# Mutations in a minibinder against a Deltaproteobacteria toxin

Target toxin: MEFEWDSEKSRFNKIKHDVSFEEAIAVWENIHMEVRNLAHSEDTEKRSATMGWIGKKLYVVIWTKRKNKIRIISVRRAREREEAIFFKKVQE

Starting minibinder, 91 residues: GPDSPLSPSFAAYLIEEFEKFGADGERFLTAVLTNPNASINQLLDAYTVYEAERKAAGESPAARRRRLALYDLLAKVYFAIAAAEDDDDDD

A model of the two together, with the target as the first chain:
Amino acid sequence: MEFEWDSEKSRFNKIKHDVSFEEAIAVWENIHMEVRNLAHSEDTEKRSATMGWIGKKLYVVIWTKRKNKIRIISVRRAREREEAIFFKKVQE
Amino acid sequence: GPDSPLSPSFAAYLIEEFEKFGADGERFLTAVLTNPNASINQLLDAYTVYEAERKAAGESPAARRRRLALYDLLAKVYFAIAAAEDDDDDD
């Protein structure tokens, strides 16, 4: 699995959310859930969300597929509702 | 911004997907299209009641798959809204 990102956006994400895009790769290393093809906009670039662990905390990563790479767009701590979705999904 | 409406193409997608669930889907669809930011958490809570009712009624494997697919669609709406909020914060 290969990743890419805009380095300046990763730096801003670290300032805003205390997590870099490099750190975000960890969400794919353990049990995680994905919601693919979020058709939010009119453009052709569909986004996806992956939720998983970075250390002892749950995070949500927003990404898009580019060729064979995952392009990370943002990462932040999971909200309470998102944690509830995670635990329900991984137990069913 | 925090009040961004769903795009027209995403709304059309949701109409197609929720129609697959018949009357069960119609209620969820109407609420999502009317006020997605305010209603999606309420709909996820309402799903818990719906889930309990379907389990108590005795679900076939096919009925269970349909119920789980409905939950997946509600989660997809949630994350579509969340993804828009994340992008807009610094623009």
């Amino acid at each position: 699995m290969e990743f890419e990102w805009d380095s300046e956006k990763s730096r801003f994400n670290k300032i805003k959310h205390d997590v870099s895009f490099e750190e975000a790769i960890a969400v794919w290393e353990n049990i995680h859930m994905e919601v693919r093809n979020l058709a939010h906009s009119e453009d052709t670039e569909k986004r996806s969300a992956t939720m998983g662990w970075i250390g002892k905390k749950l995070y949500v990563v927003i990404w898009t597929k580019r060729k064979n790479k995952i392009r990370i767009i943002s990462v932040r701590r999971a909200r309470e509702r998102e944690e509830a979705i995670f635990f329900k999904k991984v137990q069913e | 911004g925090p009040d961004s409406p769903l795009s027209p193409s995403f709304a059309a997608y949701l109409i197609e997907e929720f129609e697959k669930f018949g009357a069960d889907g119609e209620r969820f669809l109407t609420a999502v299209l009317t006020n997605p930011n305010a209603s999606i958490n309420q709909l996820l809570d309402a799903y818990t009641v719906y889930e309990a009712e379907r389990k108590a009624a005795g679900e076939s494997p096919a009925a269970r798959r349909r119920r789980l697919a409905l939950y997946d669609l509600l989660a997809k709406v949630y994350f579509a809204i969340a993804a828009a909020e994340d992008d807009d914060d610094d623009d």

The site combined nonpolar strand residues of the target (V35, M51, V60), a loop (R36 to H40) and a largely charged helix (R81, E82, I85, K88, K89). The binder met it mainly through helices 3 and 4, with further contacts from helix 1 and an acidic tail. All structures and binding effects here were computed, and none is an experimental finding. Below, residues belong to the binder unless labelled as the target's.

1. Predicted affinity for the target after Y78→W was greatly reduced. At this helix 4 position, tryptophan lay against target R81, E82 and I85, as tyrosine had. However, N41 lost a hydrogen bond to target R81 and K76 lost one to the backbone of target R36, suggesting that the larger ring disturbed the surrounding fit.

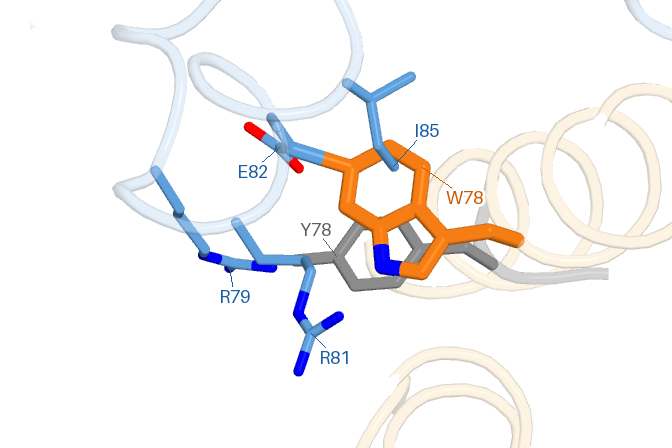
Y78→W, with the old side chain in gray, the new one in orange and target R79, R81, E82 and I85 in blue. Throughout, dashed lines are the polar contacts of just the one model drawn; the text goes by what most predictions agree on, which may be fewer bonds.

2. The thing to know about Y78→K is that it severely weakened the modelled interaction. The variant could not be placed reliably on the target, so its contacts were unknown. Lysine was plausibly a poor substitute for a ring lying against nonpolar target I85 and positively charged target R81.

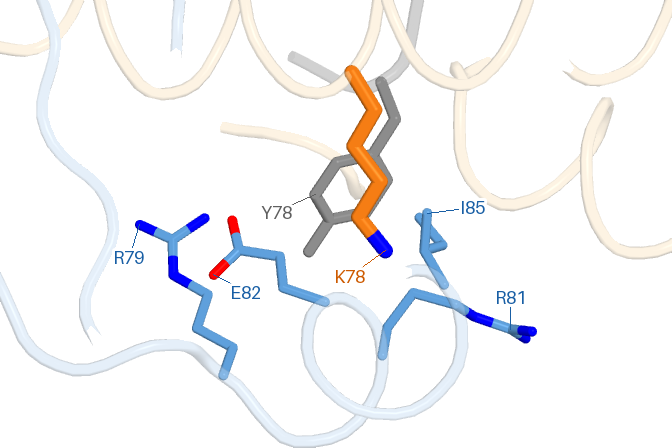
Y78→K, laid onto the earlier design's pose, with target R79, R81, E82 and I85.

3. For predicted binding, A84→I was roughly neutral. Neither side chain made a lasting contact from this helix 4 position, so the extra nonpolar bulk apparently had no target surface to cover. The mutation was not kept.

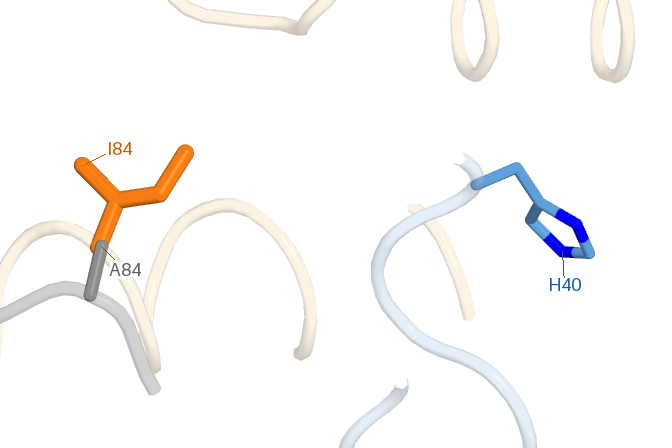
A84→I, shown with target H40.

4. Versus the running best, the A75→Q variant was predicted to be the weaker binder. Alanine in helix 4 had only grazed target I85. Glutamine rested against it, while Y71 lost contact with target K89. A polar amide may have been ill suited to the isoleucine surface.

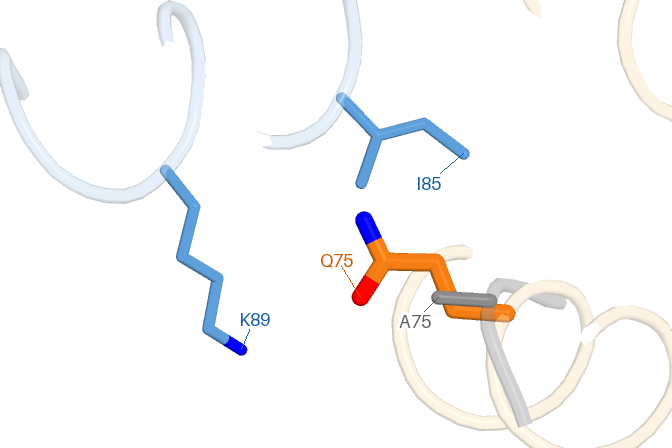
A75→Q, shown with target I85 and K89.

5. L44→E approximately matched the running best in the predictions and was not kept. Glutamate preserved this helix 3 position's packing against target R81 and added a salt bridge to it. The bridges from D45 to target R81 and from E85 to target R79 disappeared, so gains and losses probably cancelled.

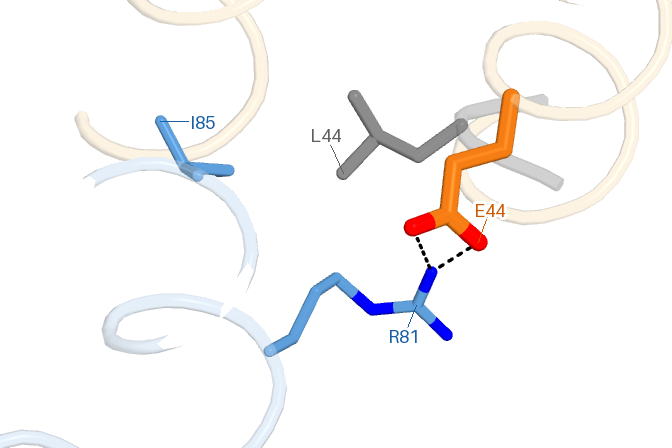
L44→E, shown with target R81 and I85.

6. Computed affinity after T48→D was improved. Threonine in helix 3 had made no stable contact, whereas aspartate formed a salt bridge with target K88. No other contact was lost, which may explain why this added acid helped. The variant became the running best.

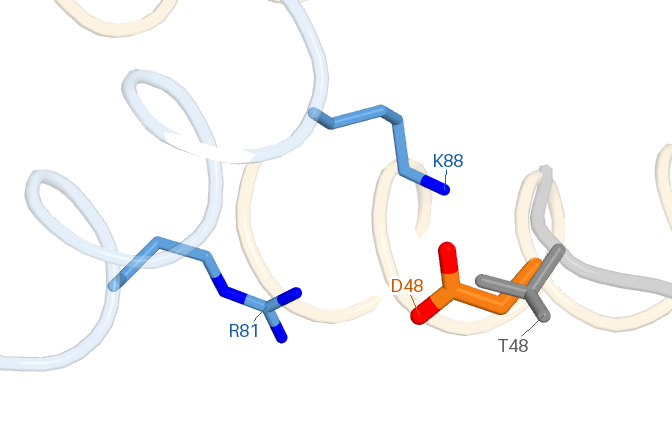
T48→D, shown with target R81 and K88.

7. F79→L weakened the predicted interaction. From helix 4, phenylalanine had reached target V35, L38, A49, M51, V60, E82 and I85. Leucine picked up target M33 but gave up target L38, M51, E82 and I85, and the bridge from D48 to target K88 also went. The smaller side chain seemed unable to span this mostly hydrophobic pocket.

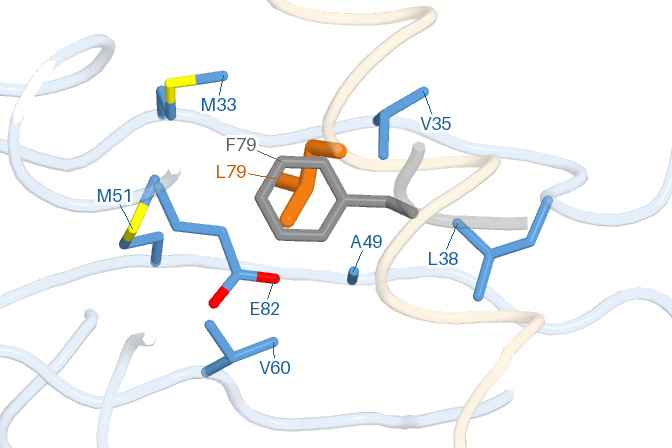
F79→L, shown with target M33, V35, L38, A49, M51, V60 and E82.

8. For modelled binding, Y78→M was detrimental. Methionine retained the contacts with target R81, E82 and I85. Elsewhere, A75 settled against target I85 and K76 lost touch with target L38. A flexible chain may have covered the surface less effectively than tyrosine's flat ring.

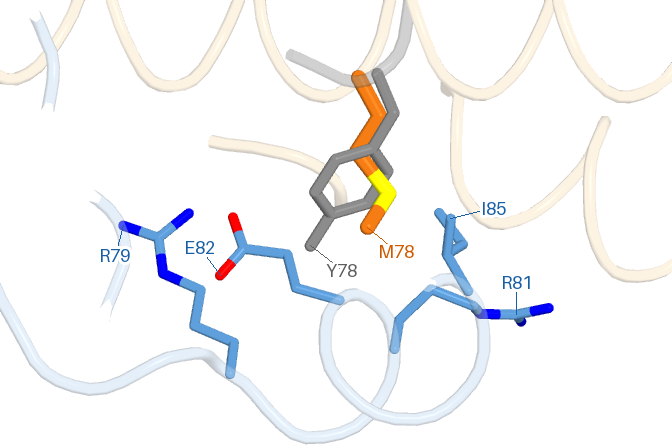
Y78→M, shown with target R79, R81, E82 and I85.

9. Against the running best, the D90→N variant was predicted to be the stronger binder. This tail position lost its salt bridge to target K9 and gained no regular partner, while a like-charge approach between D72 and target E92 disappeared. Less repulsion may have helped, but the contacts did not clearly explain the gain. The mutation was carried forward with T48→D.

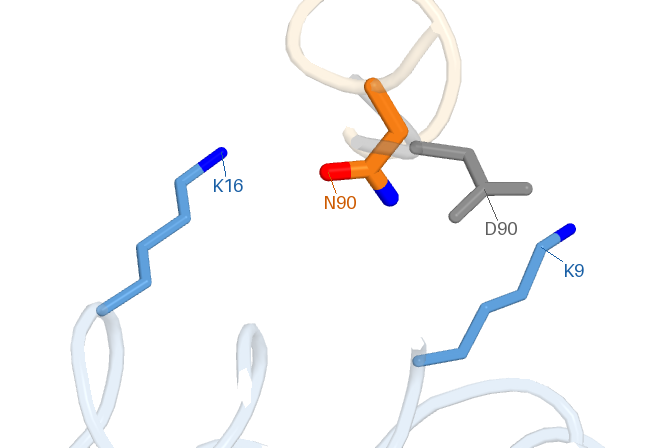
D90→N, shown with target K9 and K16.

10. Y78→R underperformed the running best by a wide margin in the predictions. Arginine kept tyrosine's packing partners and formed a salt bridge with target E82, but brought its positive charge close to target R79. N41 also lost its backbone hydrogen bond to target R81, and F79 its contact with target V60. Those costs probably outweighed the new bridge.

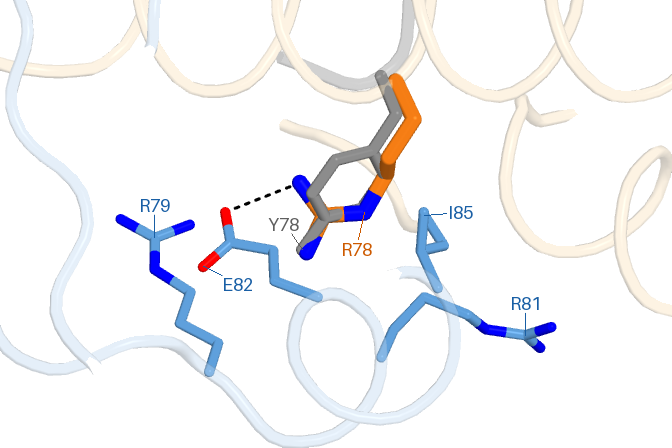
Y78→R, shown with target R79, R81, E82 and I85.

11. Expected affinity after D45→Q was sharply reduced. The salt bridge from helix 3 to target R81 gave way to a glancing contact. Hydrogen bonds from the N41 backbone to target R81 and from K76 to the backbone of target N37 went too, suggesting that the charge pair had helped seat the binder.

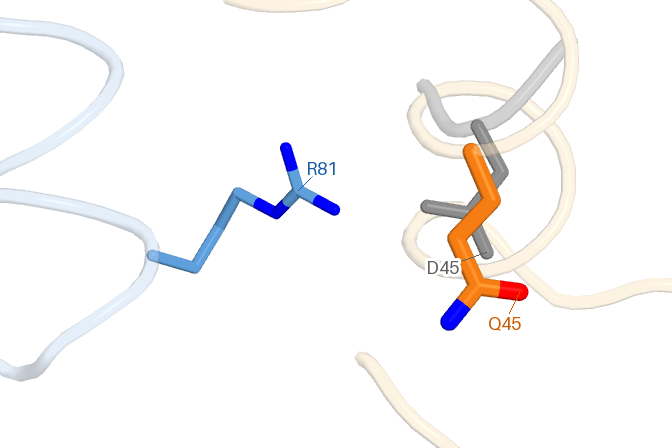
D45→Q, shown with target R81.

12. Y78→E/D89→S weakened the computed interaction. E78 kept tyrosine's packing partners and formed salt bridges to target R79 and R81, but sat near the like charge of target E82. Meanwhile, N41 and D45 lost their bonds to target R81. In the tail, position 89 traded a salt bridge with target K16 for a backbone hydrogen bond to target R47. Neither mutation was tested alone, so their effects could not be separated.

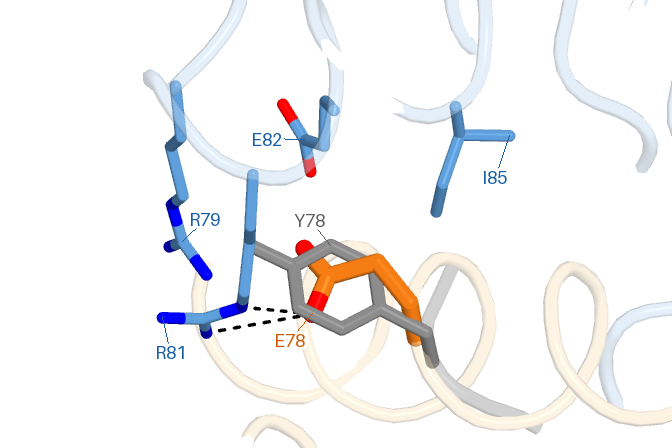
Y78→E, shown with target R79, R81, E82 and I85.

13. For predicted binding, D87→Y was about neutral. This tail residue exchanged a salt bridge with target R47 for packing against target R47, I62 and I73, and D91 gained contacts with target K9 and R66. The new contacts may simply have offset the lost bridge, and the mutation was not kept.

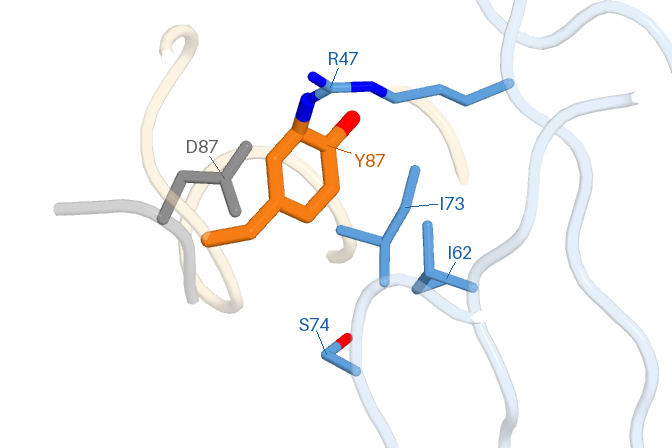
D87→Y, shown with target R47, I62, I73 and S74.

14. Versus the running best, the F10→Y/A75→L variant was modelled as the stronger binder. In helix 1, Y10 kept the contact with target H40, lay against target A39 and hydrogen-bonded to that residue's backbone. L75 reached target V35, I85 and K89, where alanine had only brushed target I85. K76 also traded a hydrogen bond to the backbone of target N37 for a backbone pairing with target A39. The added hydroxyl, the fuller nonpolar packing or both could have been responsible. Both mutations were carried forward.

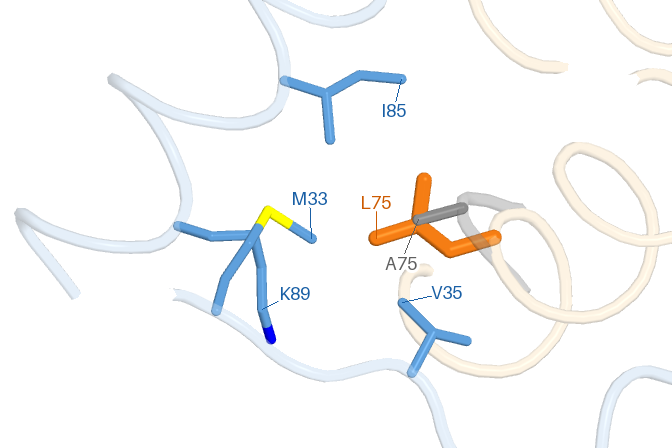
A75→L, shown with target M33, V35, I85 and K89.

15. D72→Q fell far below the running best in the predictions. Aspartate in helix 4 had formed a salt bridge with target K89, which glutamine scarcely reached. Y71 also lost its packing against that lysine, and L68 against target E92. As at position 45, a neutral amide apparently could not replace the charge.

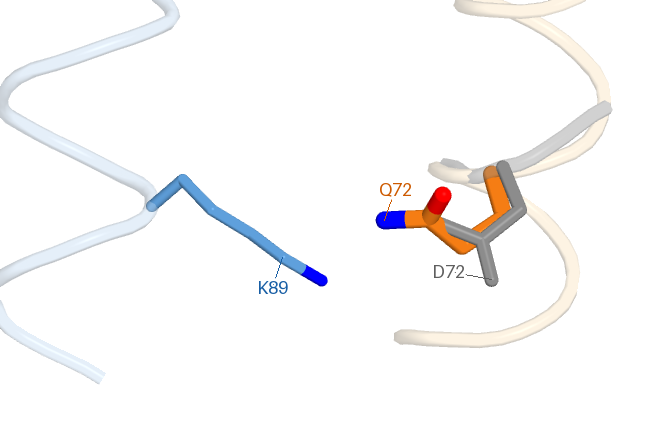
D72→Q, shown with target K89.

16. Predicted affinity after D91→Q was essentially unchanged. The last residue of the tail held no persistent contact in either form, which probably made its charge unimportant. The running best stayed as it was.

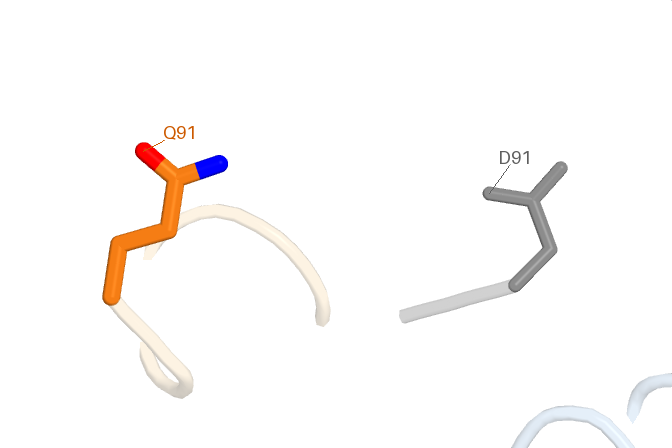
D91→Q, with the old binder laid onto the new pose and no target residue near enough to draw.

17. The thing to know about E51→L/L75→F is that it greatly weakened the predicted interaction. In helix 3, position 51 lost its salt bridge to target K88 and only skimmed target E92. F75 kept contact with target V35 and I85, gained target M33 and M51, and lost target K89. The binder shifted on the target, and the bridge from D45 to target R81 broke. The missing charge, the bulkier ring or both may have been the cause.

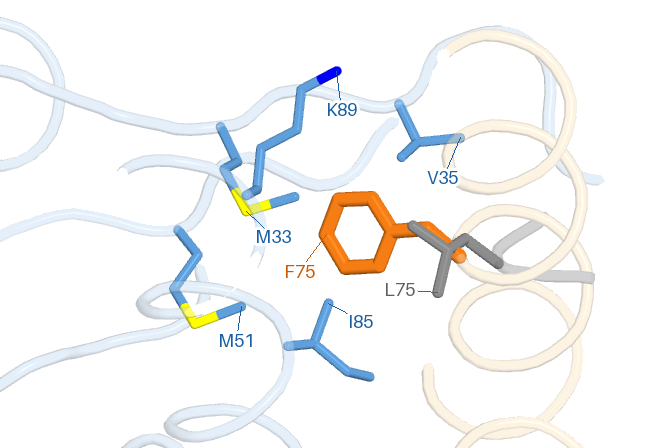
L75→F, shown with target M33, V35, M51, I85 and K89.

The best design overall came from round 14 and carried F10→Y/T48→D/A75→L/D90→N. It was predicted to bind far better than the starting design, and its interface was modelled with confidence.

Final minibinder: GPDSPLSPSYAAYLIEEFEKFGADGERFLTAVLTNPNASINQLLDAYDVYEAERKAAGESPAARRRRLALYDLLLKVYFAIAAAEDDDDND

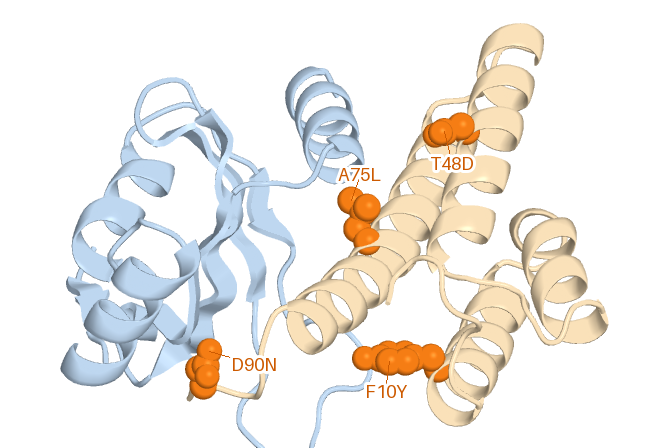
The final complex, with the target in pale blue, the binder in pale orange and the side chains that differ from the start as orange spheres.

At the centre of the interface, the predictions favored two aromatic residues on helix 4: F79 in the pocket around target V35, L38, M51 and V60, and Y78 against target E82 and I85. Leucine at 79 fared worse, as did every variant replacing Y78, even those that added salt bridges. Leucine at 75 and tyrosine at 10 were favored as a pair, supplying nonpolar packing and a hydrogen bond to the target loop. Glutamine at 75 was disfavored, as was phenylalanine there combined with leucine at 51.

Around that centre, the predictions favored acids facing the target's basic side chains: D45 for target R81, D72 for target K89, and D48, probably with E51, for target K88. The tail was more tolerant, with asparagine preferred at 90 and the acids at 87 and 91 each replaceable. The changes to avoid, by these predictions, were replacing either central aromatic residue and neutralizing D45 or D72.